Changes to a nanobody against bacterial dihydrofolate reductase

Target, bacterial dihydrofolate reductase: MIILVAAVAKNNVIGKENDLPWYLPEDLKRFKRLTTGKTVLMGRKTYDSIIRRLGKPLPNRKNVVVTRDANFKAPEGVEIYHSLDAALAKYGNEHLFVIGGGEIYRQTIDRADKLEITHVDQQIDGDAFFPEIDEKKWKKTEEEPHEGYTFVTYERN

Starting nanobody, numbered sequentially like the target: QVKLEESGGGSVQTGGSLRLTCAASGRTSDILGTGWFRQAPGKEREFVSGIYRGGALIGYADSVKGRFTISRDNAKNTVDLQMNSLKPEDTAIYYCAASDLELLTRSEETFDYWGQGTQVTVSS

Folding the sequences together gives this model.
């Protein structure tokens, strides 16, 4: 099962490296609950951002990084794939959480089984974007409204 | 659990300097970011500065930029706030706060562990 997890602003922005003012405490706690003990898949830029903040990979999760850079190195326990297809073939039958960035979301959304989206009621400047969610392909199955944001689960039609 | 202890508070005249230290103990490997907040008499607690375990800056409040510097020492499990050019309006109880979340904001709701606070008093 391939699951995309993202917080998405009104203008489809999903991140900004230097400041994350639109991430909410409950969304951050939800992200940790969903992904702890699971496998997370990310691109190099997302991985580098995590290392810059934490000094280490995401704890208590199998970290899988997809990059075209043949010389990319990571600590023991982090798995590196140079093909998205190879990573999905290995981990796609588990609960695999795709956590970004924008290019990885774009390449995986058509192969995903579920989207766990936090819709944030703000427009925010940023340089990474989530692909449009085609409502003809994706059906909302759960909604949890909060002040200023809504958790939405999407499944395929 | 995580315990946080602030030190380095006290009284100083306008223009002086103080260095606050936040020391963490317990399950310190769970800490991914540390911040300083302050509360002046009759006011709400406000963000002062914060830093991730990896060294990336969460930020500085506009009122302290250029005067305060946050730093961390992961080997000692400490986070320091160097406060220079102190003003009477910097008078407050200063709280250390820590989080085990991988993404942090300047909001106190992202911080689950709190110290008891240390008084800073800046006289005219």
């Amino acid at each position: 099962m391939i699951i995309l997890v993202a917080a998405v602003a009104k203008n489809n922005v999903i991140g900004k490296e230097n400041d994350l003012p639109w991430y909410l405490p409950e969304d951050l706690k939800r992200f940790k609950r969903l992904t702890t003990g699971k496998t997370v898949l990310m691109g190099r830029k997302t991985y580098d951002s995590i290392i810059r903040r934490l000094g280490k990979p995401l704890p208590n999760r199998k970290n899988v990084v997809v990059t075209r850079d043949a010389n990319f190195k990571a600590p023991e326990g982090v798995e590196i794939y140079h093909s998205l297809d190879a990573a999905l073939a290995k981990y796609g039958n588990e609960h695999l959480f795709v956590i970004g960035g924008g290019e990885i979301y774009r390449q995986t959304i058509d192969r995903a089984d579920k989207l766990e989206i936090t819709h944030v009621d703000q427009q925010i400047d940023g340089d990474a974007f989530f692909p449009e969610i085609d409502e003809k392909k994706w059906k909302k199955t759960e909604e949890e409204p909060h002040e200023g944001y809504t958790f939405v689960t999407y499944e395929r039609n | 659990q995580v315990k946080l202890e602030e030190s380095g508070g006290g009284s100083v005249q306008t223009g002086g300097s103080l260095r606050l230290t936040c020391a963490a103990s317990g399950r310190t490997s769970d800490i991914l970011g540390t911040g300083w907040f302050r509360q002046a008499p009759g006011k709400e607690r406000e963000f002062v500065s914060g830093i991730y375990r990896g060294g990336a800056l969460i930020g500085y409040a506009d009122s302290v930029k250029g005067r305060f510097t946050i730093s961390r020492d992961n080997a000692k499990n400490t986070v320091d706030l160097q406060m220079n050019s102190l003003k009477p309006e910097d008078t407050a109880i200063y709280y250390c706060a820590a989080s085990d979340l991988e993404l942090l904001t300047r909001s106190e709701e992202t911080f689950d562990y709190w110290g008891q606070g240390t008084q800073v008093t800046v006289s005219s």

All structures and effects on binding were computed, not measured, and reflect how a prediction model judged each interface.

1. S29->N, in CDR1 of the nanobody, left predicted affinity essentially unchanged. Both serine and asparagine made a backbone hydrogen bond to target K56, which suggests that this contact did not depend on the side chain. The starting design remained the parent.

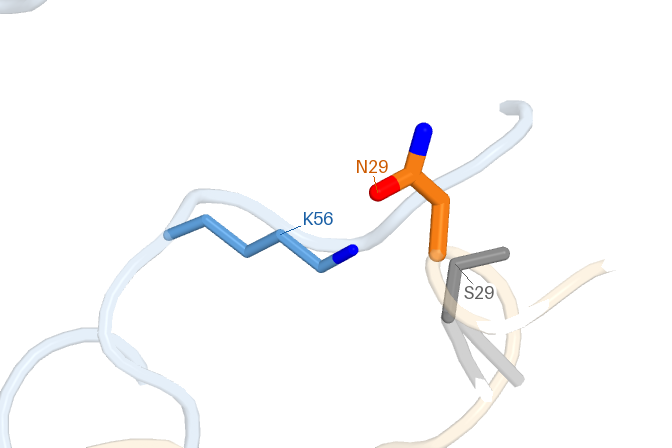
S29->N beside target K56, with the old side chain gray, the new one orange and the target blue. Throughout, dashed lines are the polar contacts of just the one model drawn; the text goes by what most predictions agree on, which may be fewer bonds.

2. With L101->F in CDR3, predicted affinity fell sharply. The leucine had rested against target L28 and K29, whereas the variant could not be placed reliably. A rigid aromatic ring may have fitted this helical surface less well than a branched aliphatic chain.

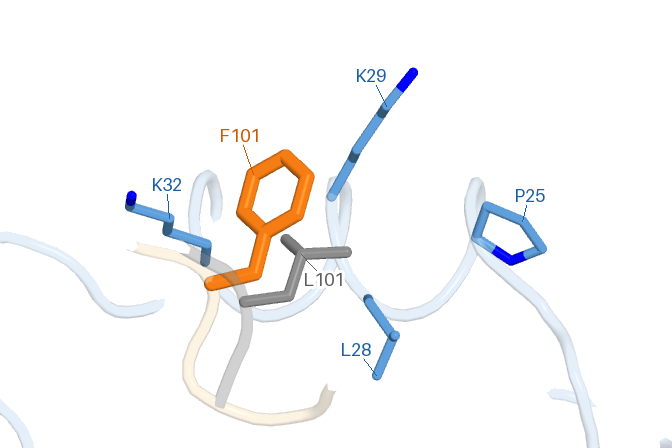
L101->F with target P25, L28, K29 and K32.

3. S29->M in CDR1 was predicted to impair binding severely. Serine had made the backbone hydrogen bond to target K56, but no dependable complex emerged with methionine. Since asparagine was tolerated, a long nonpolar chain may have disturbed the loop, though the contacts did not show how.

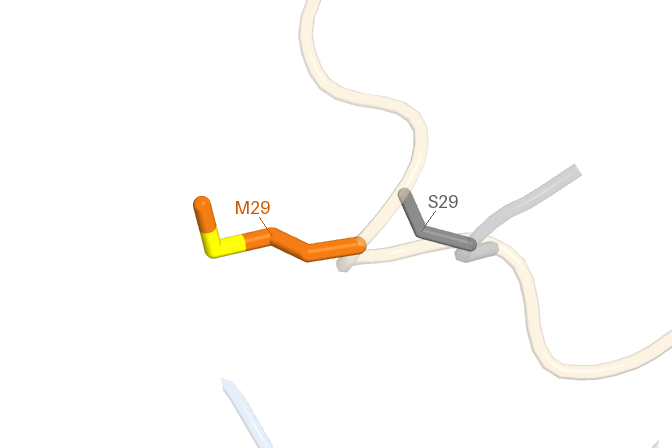
S29->M, with no target residue near enough to be drawn.

4. G54->Y + L103->V + T110->R, spanning CDR2 and CDR3, made predicted binding much weaker and left the binding mode uncertain. In the parent, G54 had bonded backbone to backbone with target R53, L103 had lain against target L20, Y23, L28 and R53, and T110 had met target P25. Crowding at the glycine, lost hydrophobic contact or the added charge could each have been responsible.

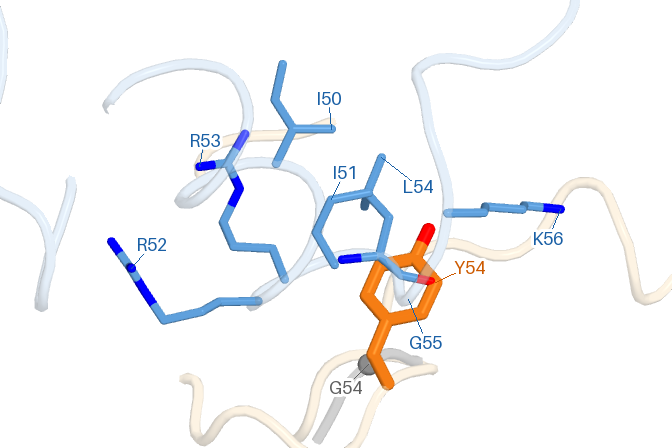
G54->Y laid onto the parent's pose, with target residues I50 through K56.

5. The CDR3 variant T110->W was far inferior by the score. Threonine had sat against target P25, and the variant had no trustworthy docked position. The indole was perhaps too bulky for this spot.

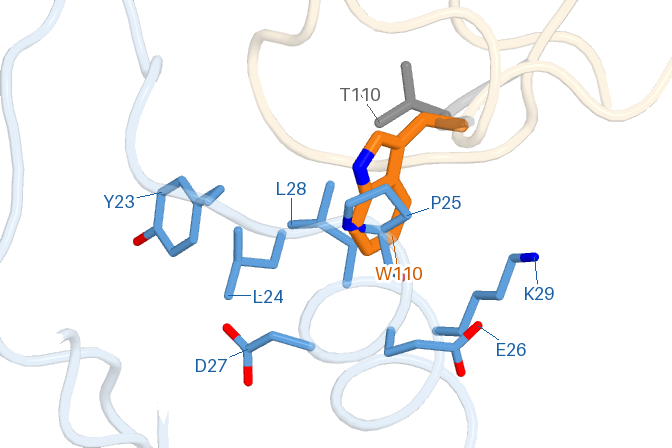
T110->W laid onto the parent's pose, with target residues Y23 through K29.

6. Predicted affinity rose with R53->S in CDR2. The nanobody's arginine had held a positive charge close to target K56, while serine instead hydrogen-bonded to the backbone of target L54. Trading repulsion for a short polar contact probably explained the gain. This variant became the parent.

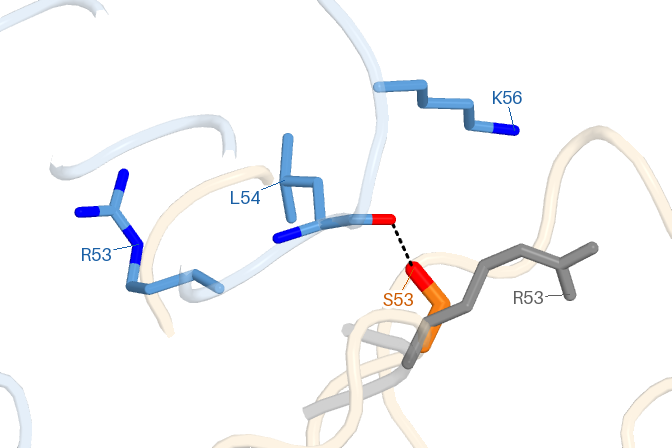
R53->S with target R53, L54 and K56.

7. S29->G + E102->I + E109->F, in CDR1 and CDR3, made no appreciable difference to predicted binding. G29 kept the backbone bond to target K56. Isoleucine at 102 gave up salt bridges to target K32 and R61 but lay against target F31 and L58. E109 had hydrogen-bonded to target Y23 and touched P25, whereas phenylalanine only grazed target P25 and K29. New hydrogen bonds from nanobody D30 and I31 may have helped offset the losses. The parent was kept.

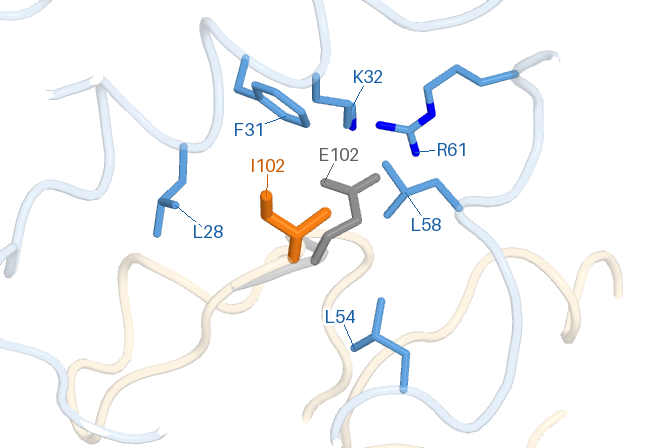
E102->I with target L28, F31, K32, L54, L58 and R61.

8. For S29->P + Y52->E + G54->R, in CDR1 and CDR2, predicted binding was far weaker, with no reliable complex to inspect. The original residues had supplied the backbone bond to target K56, ring contact with target R53, and backbone bonds to target R53 and L54, respectively. Proline restricts the backbone, glutamate removes the ring, and arginine adds charge beside a basic patch, but their effects could not be separated.

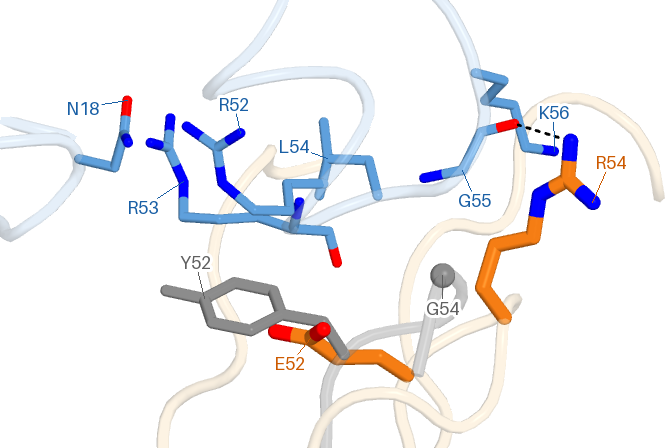
G54->R + Y52->E with target N18 and R52 through K56.

9. S53->W in CDR2 lowered predicted affinity. The serine's hydrogen bond to the target L54 backbone gave way to a glancing contact with that residue, and nanobody E102 lost its salt bridge to target K32. Together with the earlier arginine, this suggested that position 53 suited a small hydrogen-bonding side chain.

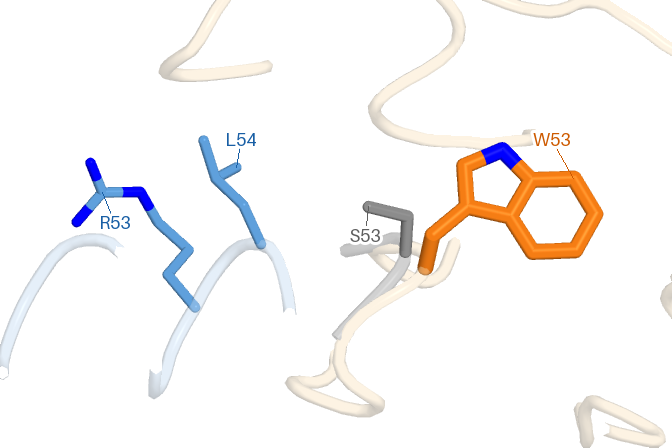
S53->W with target R53 and L54.

10. A56->V in CDR2 was predicted to improve binding. Alanine had hardly reached target R52 and R53, whereas valine settled against both, plausibly using the nonpolar stems that arginines offer. Elsewhere, nanobody D100 replaced E102 as the salt-bridge partner of target K32, and E102 shifted from target L54 to F31. V56 joined S53 in the parent.

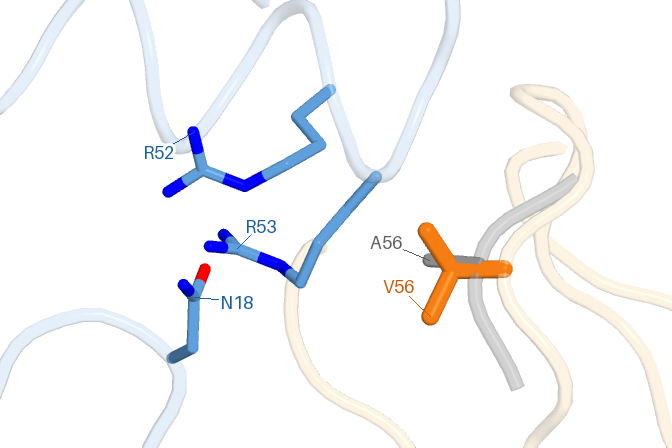
A56->V with target N18, R52 and R53.

11. When T110->W was made in the CDR3 of this parent, predicted affinity fell steeply. Threonine had touched only target P25, while tryptophan spread across target Y23, L24, P25 and L28. However, nanobody L101 lost contact with target K32, E109 lost a backbone bond to target K29, and Y52 parted from target L54. The large ring seemed to gain its own contacts at the expense of others.

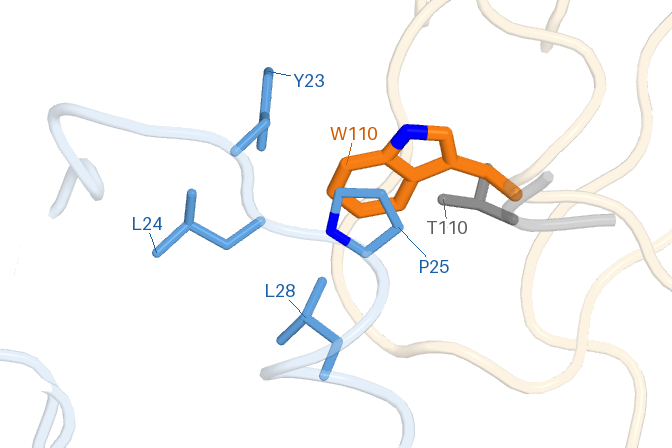
T110->W with target Y23, L24, P25 and L28.

12. L101->T in CDR3 gave much weaker predicted binding. Leucine had nestled among target L28, K29 and K32, and the threonine variant found no convincing placement. With both a smaller polar residue and a larger aromatic one faring badly, this site appeared to need leucine's size and shape as well as its hydrophobicity.

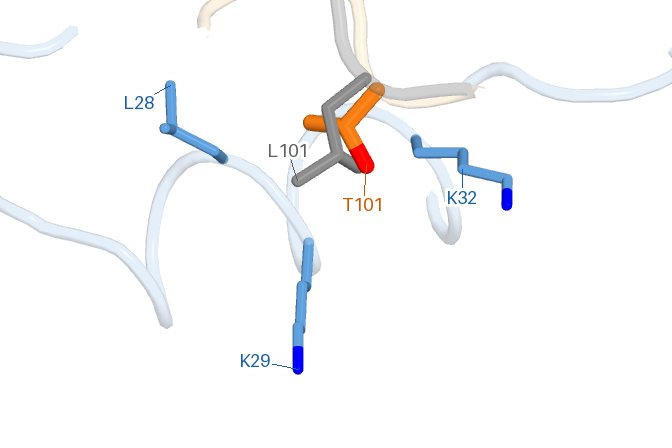
L101->T with target L28, K29 and K32.

13. The CDR2 variant Y52->F was inferior by the score. Tyrosine had touched target R53 and L54, but phenylalanine reached only R53. The hydroxyl may have helped seat the ring, although it showed no hydrogen bond to the target.

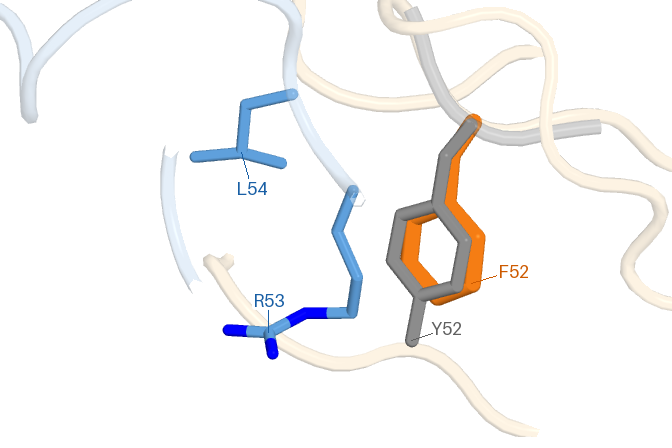
Y52->F with target R53 and L54.

14. Predicted affinity rose markedly with L103->Y in CDR3. In this parent, leucine had contacted target L28 and R53. Tyrosine kept both, extended to target L20 and Y23, and hydrogen-bonded to target R53. Fuller occupation of this largely hydrophobic site apparently outweighed the lost contacts of nanobody V56 with target R53 and nanobody T105 with target Y23. Y103 was carried forward.

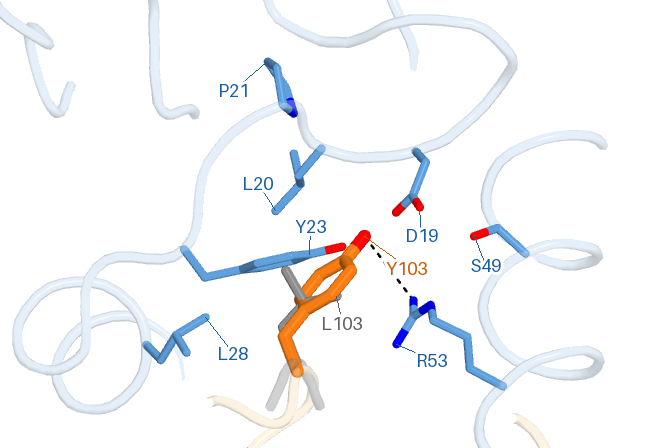
L103->Y with target D19, L20, P21, Y23, L28, S49 and R53.

15. L32->S + S53->T + L57->V, in CDR1 and CDR2, was superior by the score. Serine at 32 kept leucine's contact with target L54 but not with P59, T53 preserved the hydrogen bond to the target L54 backbone, and neither residue at 57 engaged the target consistently. Nanobody Y103 lost its hydrogen bond to target R53. These contacts did not explain the gain, and no single change could be credited. All three entered the parent.

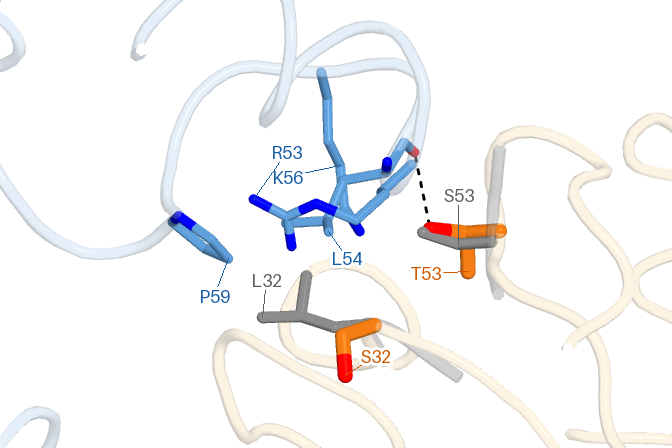
S53->T + L32->S with target R53, L54, K56 and P59.

16. Y52->W in CDR2 was predicted to impair binding greatly. Like tyrosine, tryptophan lay against target R53 and L54, but nanobody S32 lost touch with target L54, and nanobody E102 moved its salt bridge from target R53 to R61. The larger ring may have unsettled its neighbors, so that tyrosine fitted better than either alternative aromatic residue.

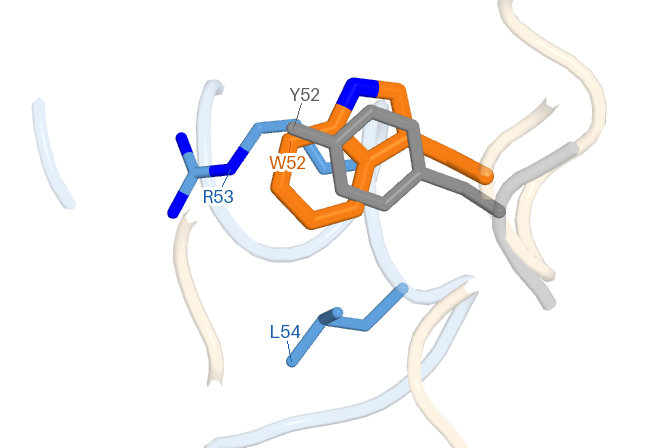
Y52->W with target R53 and L54.

The best design overall was variant 15, which carried L32->S + R53->T + A56->V + L57->V + L103->Y. Its complex was modelled with confidence, and its predicted binding was much stronger than that of the starting nanobody.

Final sequence: QVKLEESGGGSVQTGGSLRLTCAASGRTSDISGTGWFRQAPGKEREFVSGIYTGGVVIGYADSVKGRFTISRDNAKNTVDLQMNSLKPEDTAIYYCAASDLEYLTRSEETFDYWGQGTQVTVSS

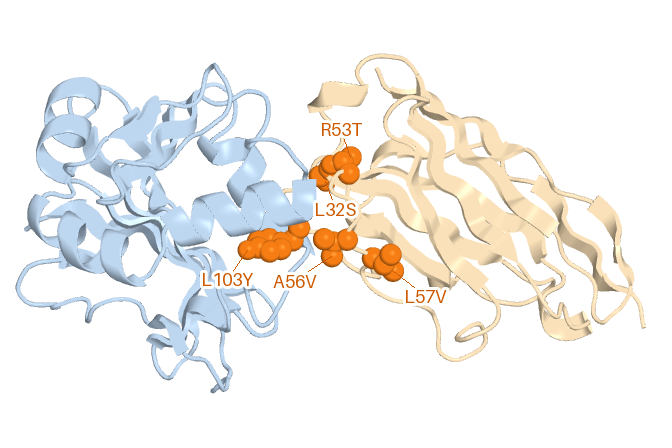
The whole final complex, with the target pale blue, the nanobody pale orange and the side chains that differ from the start as orange spheres.

Against this target, the predictions favored a CDR3 with tyrosine at 103, spanning target L20, Y23, L28 and R53, and leucine at 101, against target L28, K29 and K32. Acidic D100 and E102 paired with target K32 and R53, although E102 was replaceable within one combined variant. In CDR2, they favored tyrosine at 52, a small hydroxyl-bearing residue at 53 for the target L54 backbone, and valine at 56 against target R52. G54, changed only in combinations, supplied backbone bonds, as did CDR1 beside target K56, where position 29 tolerated small or polar residues.

The predictions disfavored arginine at nanobody position 53 near target K56, tryptophan at 52, 53 or 110, phenylalanine at 52 or 101, threonine at 101 and methionine at 29. Extra bulk helped at 56 and 103, where there appeared to be room, but additional contacts alone did not ensure stronger predicted binding.